The target is indole-3-glycerol phosphate synthase from Sulfurisphaera tokodaii: MPRYLEGWLADVVKISLNRERINKVRERPIYLLSKFIKSTIDKNAIIAEFKRKSPSGLNENRDLEEYVKFMEENGAIGISVLTEEKYFGGSYSDLENAAKIVKIPILMKDFIVTEKQIDTAFNLGADAILLIVKILTERELINLYEYARNLGLEAIVEVTDENDLKIALMYDFNIIGVNARNLSSLEVNIRNARKILEMIPNDRIKIAESGIKNKEDIIELKKYGADAFLIGTTLMKDPNKIKELI

Our starting design is a helical minibinder of 68 residues: MTRWERAFARIAERFAANPSPEDYRLMRELLDSLDDEEFREFAKFYKGWRAAFRAGISYEEFLRLYHA

Predicted complex (target, then binder):
Amino acid sequence: MPRYLEGWLADVVKISLNRERINKVRERPIYLLSKFIKSTIDKNAIIAEFKRKSPSGLNENRDLEEYVKFMEENGAIGISVLTEEKYFGGSYSDLENAAKIVKIPILMKDFIVTEKQIDTAFNLGADAILLIVKILTERELINLYEYARNLGLEAIVEVTDENDLKIALMYDFNIIGVNARNLSSLEVNIRNARKILEMIPNDRIKIAESGIKNKEDIIELKKYGADAFLIGTTLMKDPNKIKELI
Amino acid sequence: MTRWERAFARIAERFAANPSPEDYRLMRELLDSLDDEEFREFAKFYKGWRAAFRAGISYEEFLRLYHA
């Protein structure tokens, strides 16, 4: 069972526990996110996120296929697809459709609490999944991480504060995501995110998430150790912005 | 040498290479004993140790370099 939770987060975890496996055969090779990040040298490693809405108030309705094509063509090194339906307006169909179009890594961005969700990520063509320390017990985190790795998927282990980081530092999680947004209050705290980034060993890949608005933010996050940048709201509101951020 | 440096010394190389269940238990005990400021100090230290370990530097040599 996941950790104790309140509010919208408790609701989304409850929904996720009951979500059924999609039993399709994967028809796409695995594109390793870590490899794409490490090979990005003369530009910023941007993971472009498709997200129709969010609990923080985003409400953008764009064609998914057009968006992910545009992002790949303009230098994104990965795509993040929200698949959570109620709060983010995503779907497994969105993931499946993105997987047919792009040949760069795809992150299934969701609230993963079951092996069924990981099977679905693999079957529909995702290359990476998200595991959120705040919503998982330590045992659940490790078990789900190992399950994903055994399928050949990568996992972004997401931390939001020092307590999450204490757990993440104990294990050899290859990719650490630092989310500047508090999942309960929805407040963005960039200063806290920088502090957390700075504390992560350099043998880990570090992804900065949330609150990235412009190239100056990226430059600053790099100084604190970020290797890649997951950007949703800014790019959903103005996709051409990627040309400035690269 | 700080209290947590001495405690960590008992597991430093094993934890970097191939920790046993006991090494995980000892690491957890260490981390749980740290207040917020101590954890920030430990995290900076641990980041340096991970880099040193990957470069083939012993924990003993790392300690001398860290405190130099």

Let's look first at the site. The target's helices present hydrophobic Leu165, Leu169, Met170 and Met199, along with charged Glu138, Glu162, Lys166 and Glu198. Its loops add Tyr171, Asp172 and the stretch from Ile200 to Arg204. At this interface, three-digit numbers belong to the target and smaller ones to the binder.

Every structure here is modelled, and every effect on binding is a computed judgment, with nothing measured. Each step modifies the best design so far, which we call the parent.

## Step 1: Thr2

Carrying proline in place of Thr2, the binder is predicted to engage the target slightly more strongly than the parent. Neither residue makes a lasting target contact from this loop, so the contacts offer no explanation. We keep the proline.

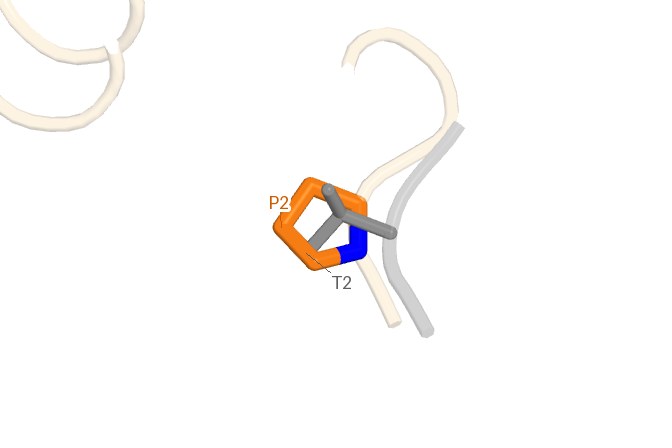
Proline in place of Thr2, with the old side chain gray and the new one orange; target residues are blue in close-ups, though none is near enough here. The close-ups each come from a single predicted structure, whose polar contacts are dashed; the description keeps to bonds found in a majority of the models.

## Step 2: Lys47

Leucine in place of Lys47, in helix 3, may make the binder far less potent, by this prediction. The lysine hydrogen-bonds to the backbone of the target's Glu198 and lies against Ile200 and Pro201. Leucine touches Pro201 and Asn202, but its side chain cannot form that bond. The binder's Leu34 and Phe39 lose contacts too, so the cost probably spreads beyond this position. Lysine stays.

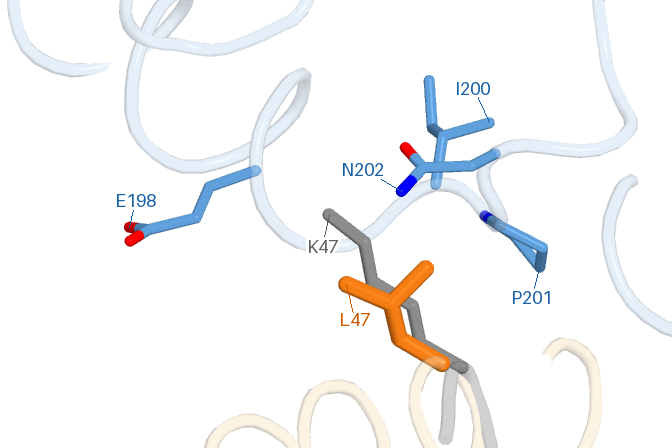
Leucine in place of Lys47, with the target's Glu198, Ile200, Pro201 and Asn202.

## Step 3: Leu34

With methionine in place of Leu34, the modelled interaction is essentially undisturbed. This loop residue hydrogen-bonds to the target's Lys166 through the backbone, which presumably explains why either side chain serves. We stay with leucine.

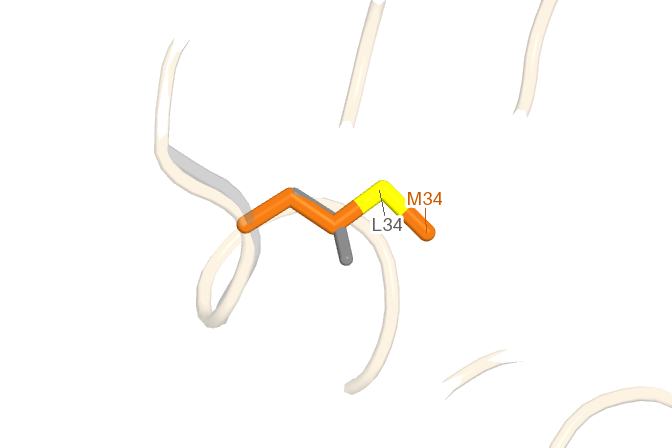
Methionine in place of Leu34, with no target residue near enough to draw.

## Step 4: Tyr24

Carrying valine in place of Tyr24, the binder forms a far weaker predicted interaction than the parent. From helix 2, the tyrosine rests against the target's Met170 and Tyr171, while valine reaches only Tyr171. The binder's Arg50 also loses its salt bridge to Asp172. Valine branches at its beta carbon, a shape that suits helices poorly and may unsettle this one. We retain tyrosine.

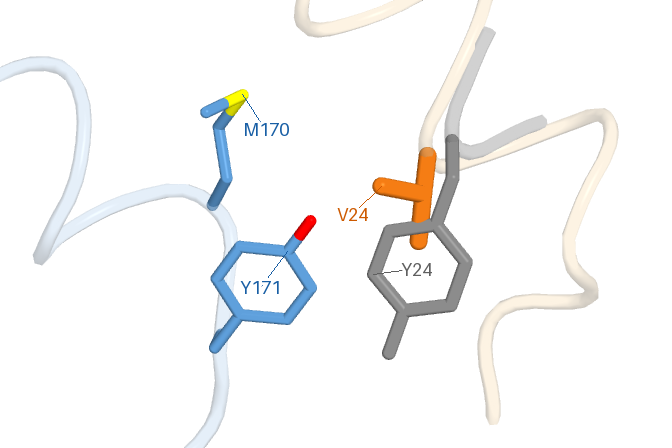
Valine in place of Tyr24, with the target's Met170 and Tyr171.

## Step 5: Phe39

Glutamine in place of Phe39 is expected to render the binder far less potent. The phenylalanine, in helix 3, nestles among the target's Glu162, Leu165, Lys166, Leu169 and Met199. With glutamine, the binder cannot be placed reliably at all. A polar amide seems a poor substitute for a ring on this largely hydrophobic patch, and the parent stands.

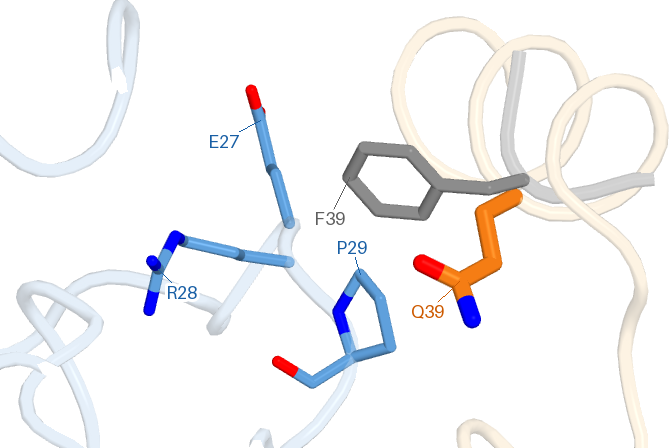
Glutamine in place of Phe39, with the old binder overlaid on the new pose and the target's Glu27, Arg28 and Pro29 drawn.

## Step 6: Asp36

With serine in place of Asp36, the predicted interaction is reinforced. The aspartate, in helix 3, holds a negative charge close to the target's Glu162. Serine is neutral and hydrogen-bonds to that glutamate, so we are probably trading repulsion for attraction. Serine joins the parent.

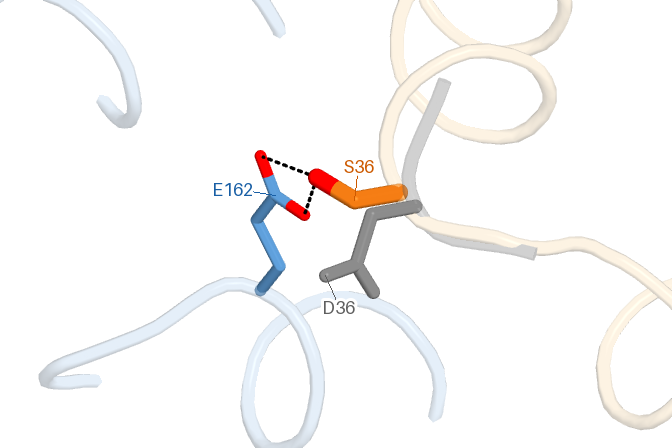
Serine in place of Asp36, with the target's Glu162.

## Step 7: Phe15

Carrying isoleucine in place of Phe15, the binder is predicted to hold the target far more weakly. The ring reaches from helix 1 to the target's Met170. Isoleucine makes no lasting contact, and the binder's Tyr24 slips off Met170 as well. Uncovering that methionine is a plausible cause, and phenylalanine stays.

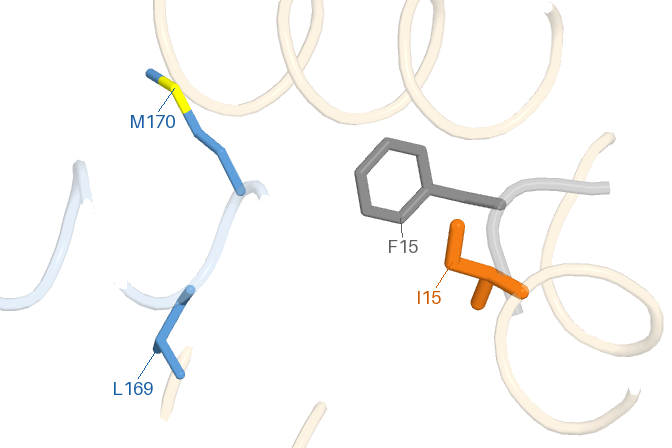
Isoleucine in place of Phe15, with the target's Leu169 and Met170.

## Step 8: Pro2

Serine in place of Pro2 is expected to leave the binder about as potent as the parent. Neither loop residue settles against the target, which fits the small effects at this position. We continue with proline.

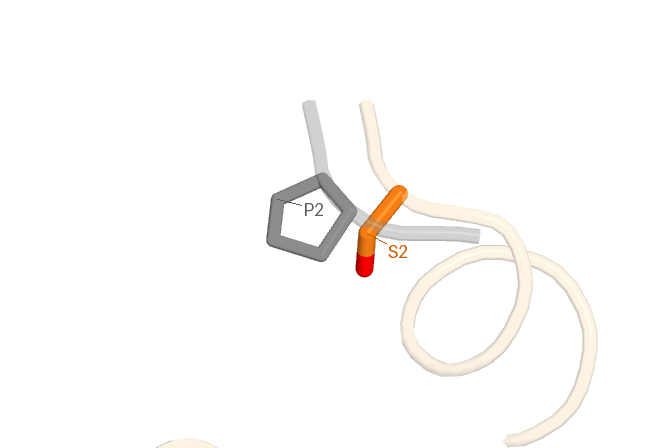
Serine in place of Pro2, with no target residue in drawing range.

## Step 9: Tyr24

With lysine in place of Tyr24, the computed interaction is about unchanged. Lysine gives up the ring's contact with the target's Tyr171 and only grazes Met170, while the binder's Arg28 loses its hydrogen bond to Tyr171. So losing the ring cannot alone explain the valine result. Lysine's greater ease in a helix may be the difference. The parent keeps tyrosine.

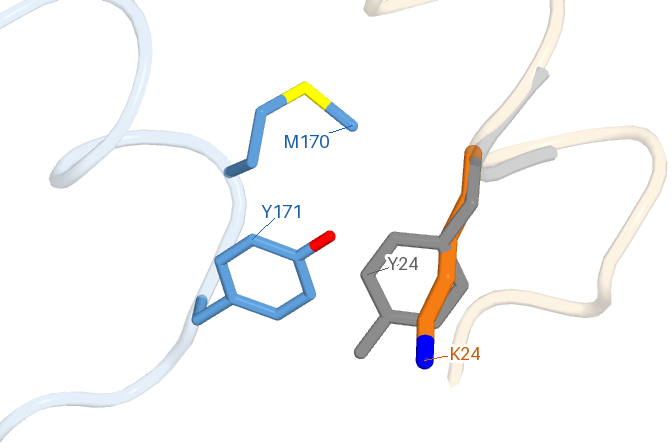
Lysine in place of Tyr24, with the target's Met170 and Tyr171.

## Step 10: Arg10 and Phe45

Carrying glutamate in place of Arg10 and leucine in place of Phe45, the binder forms a slightly stronger predicted interaction. These positions, in helices 1 and 3 respectively, have no lasting target contact before or after. The contacts don't explain the gain, and we cannot credit either substitution alone. Both go forward.

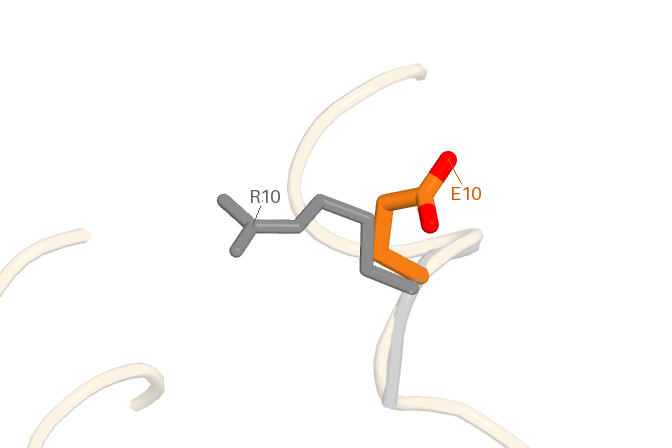
Glutamate in place of Arg10, with no target residue close enough to show.

## Step 11: Ala43

Isoleucine in place of Ala43 is predicted to make the binder far less potent. Both residues touch the target's Met199 from helix 3. With isoleucine, though, the binder's Ser36 and Leu34 lose their hydrogen bonds to Glu162 and Lys166, and its Leu31 shifts from Met170 to Lys166. The added bulk probably displaces the binder, at a cost that a new bond from Tyr46 to the Leu169 backbone doesn't repay. Alanine remains.

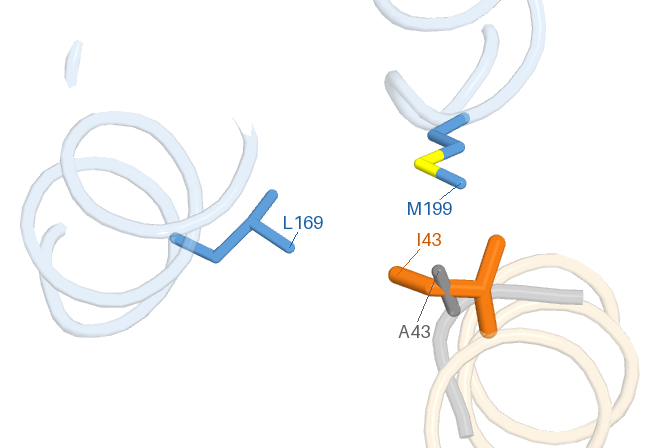
Isoleucine in place of Ala43, with the target's Leu169 and Met199.

## Step 12: Phe15

With tyrosine in place of Phe15, the modelled interaction holds about steady. The ring still meets the target's Met170 and adds a hydrogen bond to its backbone. However, the binder's Tyr24 and Met27 lose touch with that methionine, so gain and loss may cancel. We keep phenylalanine.

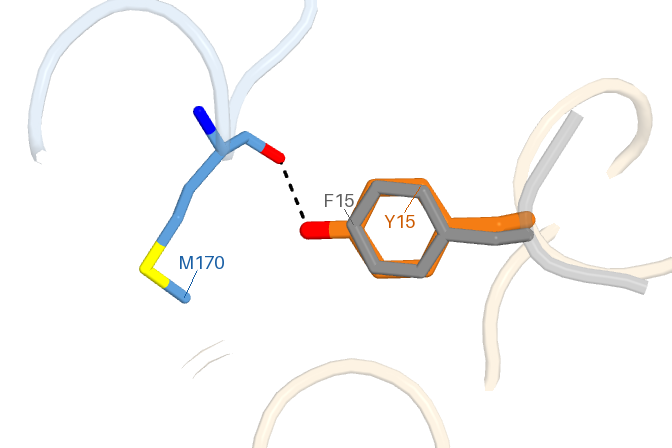
Tyrosine in place of Phe15, with the target's Met170.

## Step 13: Arg40

Carrying histidine in place of Arg40, the binder roughly matches the parent in predicted affinity. The arginine, in helix 3, forms a salt bridge with the target's Glu162 and leans on Met199. Histidine still touches Met199 and offers Glu162 a hydrogen bond, which appears to be enough. Arginine stays.

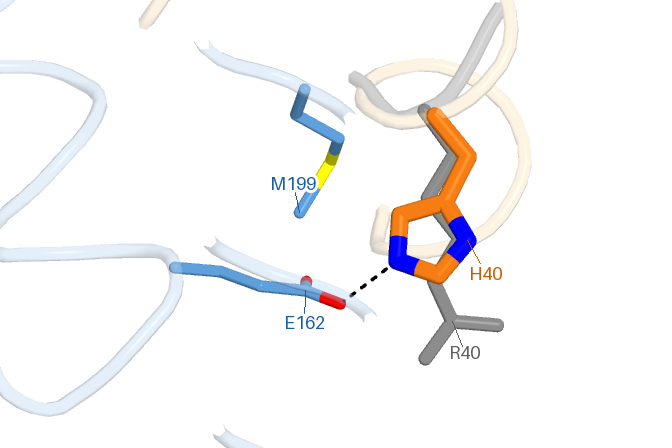
Histidine in place of Arg40, with the target's Glu162 and Met199.

## Step 14: Phe15

Valine in place of Phe15 may render the binder slightly less potent, according to the prediction. Like isoleucine, it loses the target's Met170. New contacts may soften the loss: the binder's Arg28 meets Ile167, Leu31 meets Lys166, and Tyr46 bonds to the Leu169 backbone. Still, why valine costs so much less than isoleucine is uncertain. The parent is unchanged.

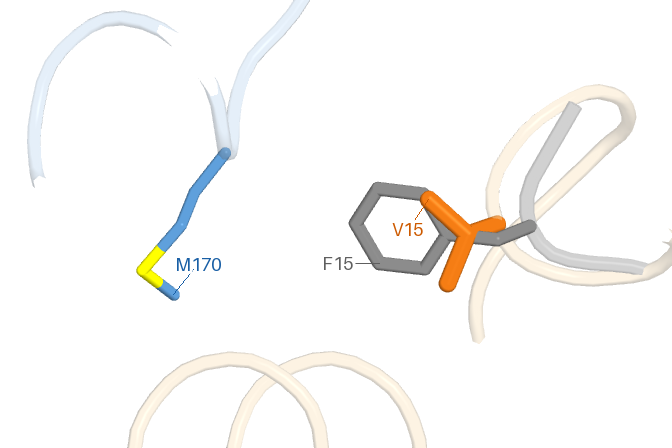
Valine in place of Phe15, with the target's Met170.

## Step 15: His67

With tyrosine in place of His67, the predicted interaction is essentially undisturbed. Neither residue steadily engages the target from helix 4. The binder's Arg28 gains a hydrogen bond to the Lys166 backbone without evident benefit, and we keep histidine.

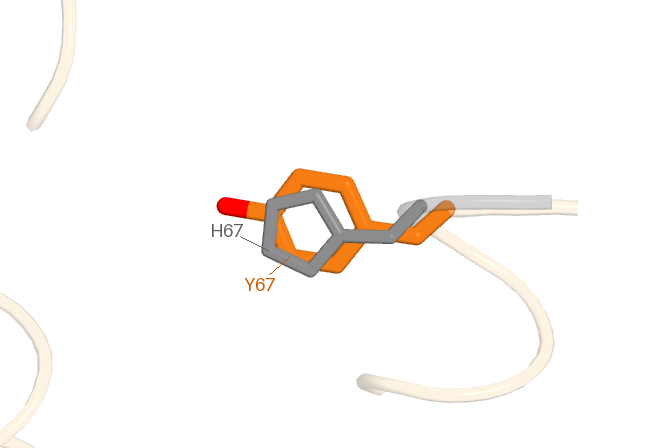
Tyrosine in place of His67, with no target residue near enough to appear.

## Step 16: Tyr24

Carrying lysine in place of Tyr24, now alongside Glu10 and Leu45, the binder again roughly matches its parent in computed affinity. Lysine merely brushes the target's Met170, where tyrosine covers Met170 and Tyr171, and the binder's Tyr46 picks up Leu169. The ring looks dispensable in both backgrounds, but with no gain, tyrosine stays.

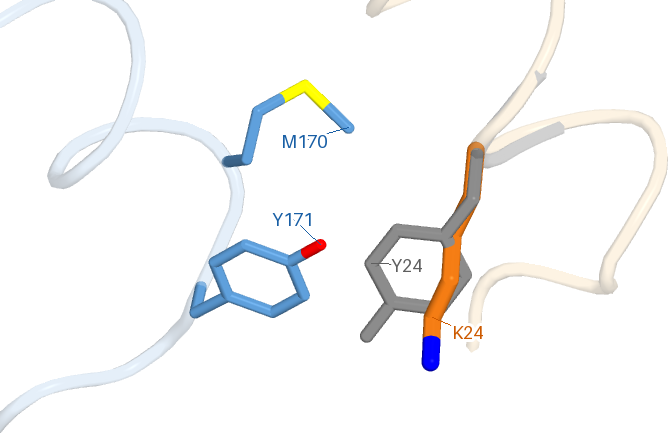
Lysine in place of Tyr24, beside the target's Met170 and Tyr171.

## What this target wants

The best design combines Pro2, Glu10, Ser36 and Leu45, and is predicted to bind far better than the start: MPRWERAFAEIAERFAANPSPEDYRLMRELLDSLDSEEFREFAKLYKGWRAAFRAGISYEEFLRLYHA

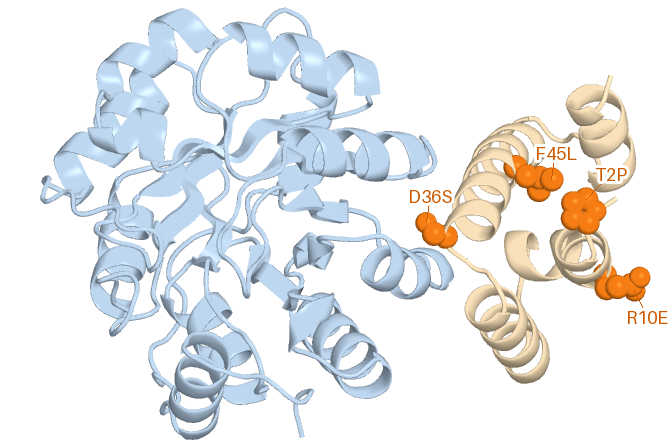
The whole final complex, with the target pale blue, the binder pale orange and the side chains that differ from the start as orange spheres.

The predictions favor an interface built around the binder's helix 3. It has aromatic Phe39 on the target's hydrophobic patch, small Ala43 against Met199, and Lys47 reaching the backbone of Glu198. Near the target's Glu162, they favor hydrogen-bond donors: serine at position 36, and arginine or histidine at 40.

Over the target's Met170, they favor an aromatic ring at position 15, while position 24 accepts tyrosine or lysine. The binder's Met27 and Leu31 also cover that methionine, and salt bridges link Arg28 to Glu138 and Arg50 to Asp172 and Asp203, though no step tests those binder residues.

Finally, the predictions advise against a negative charge at 36, a polar replacement at 39, extra bulk at 43, a purely hydrophobic side chain at 47, and beta-branched residues at 15 or 24.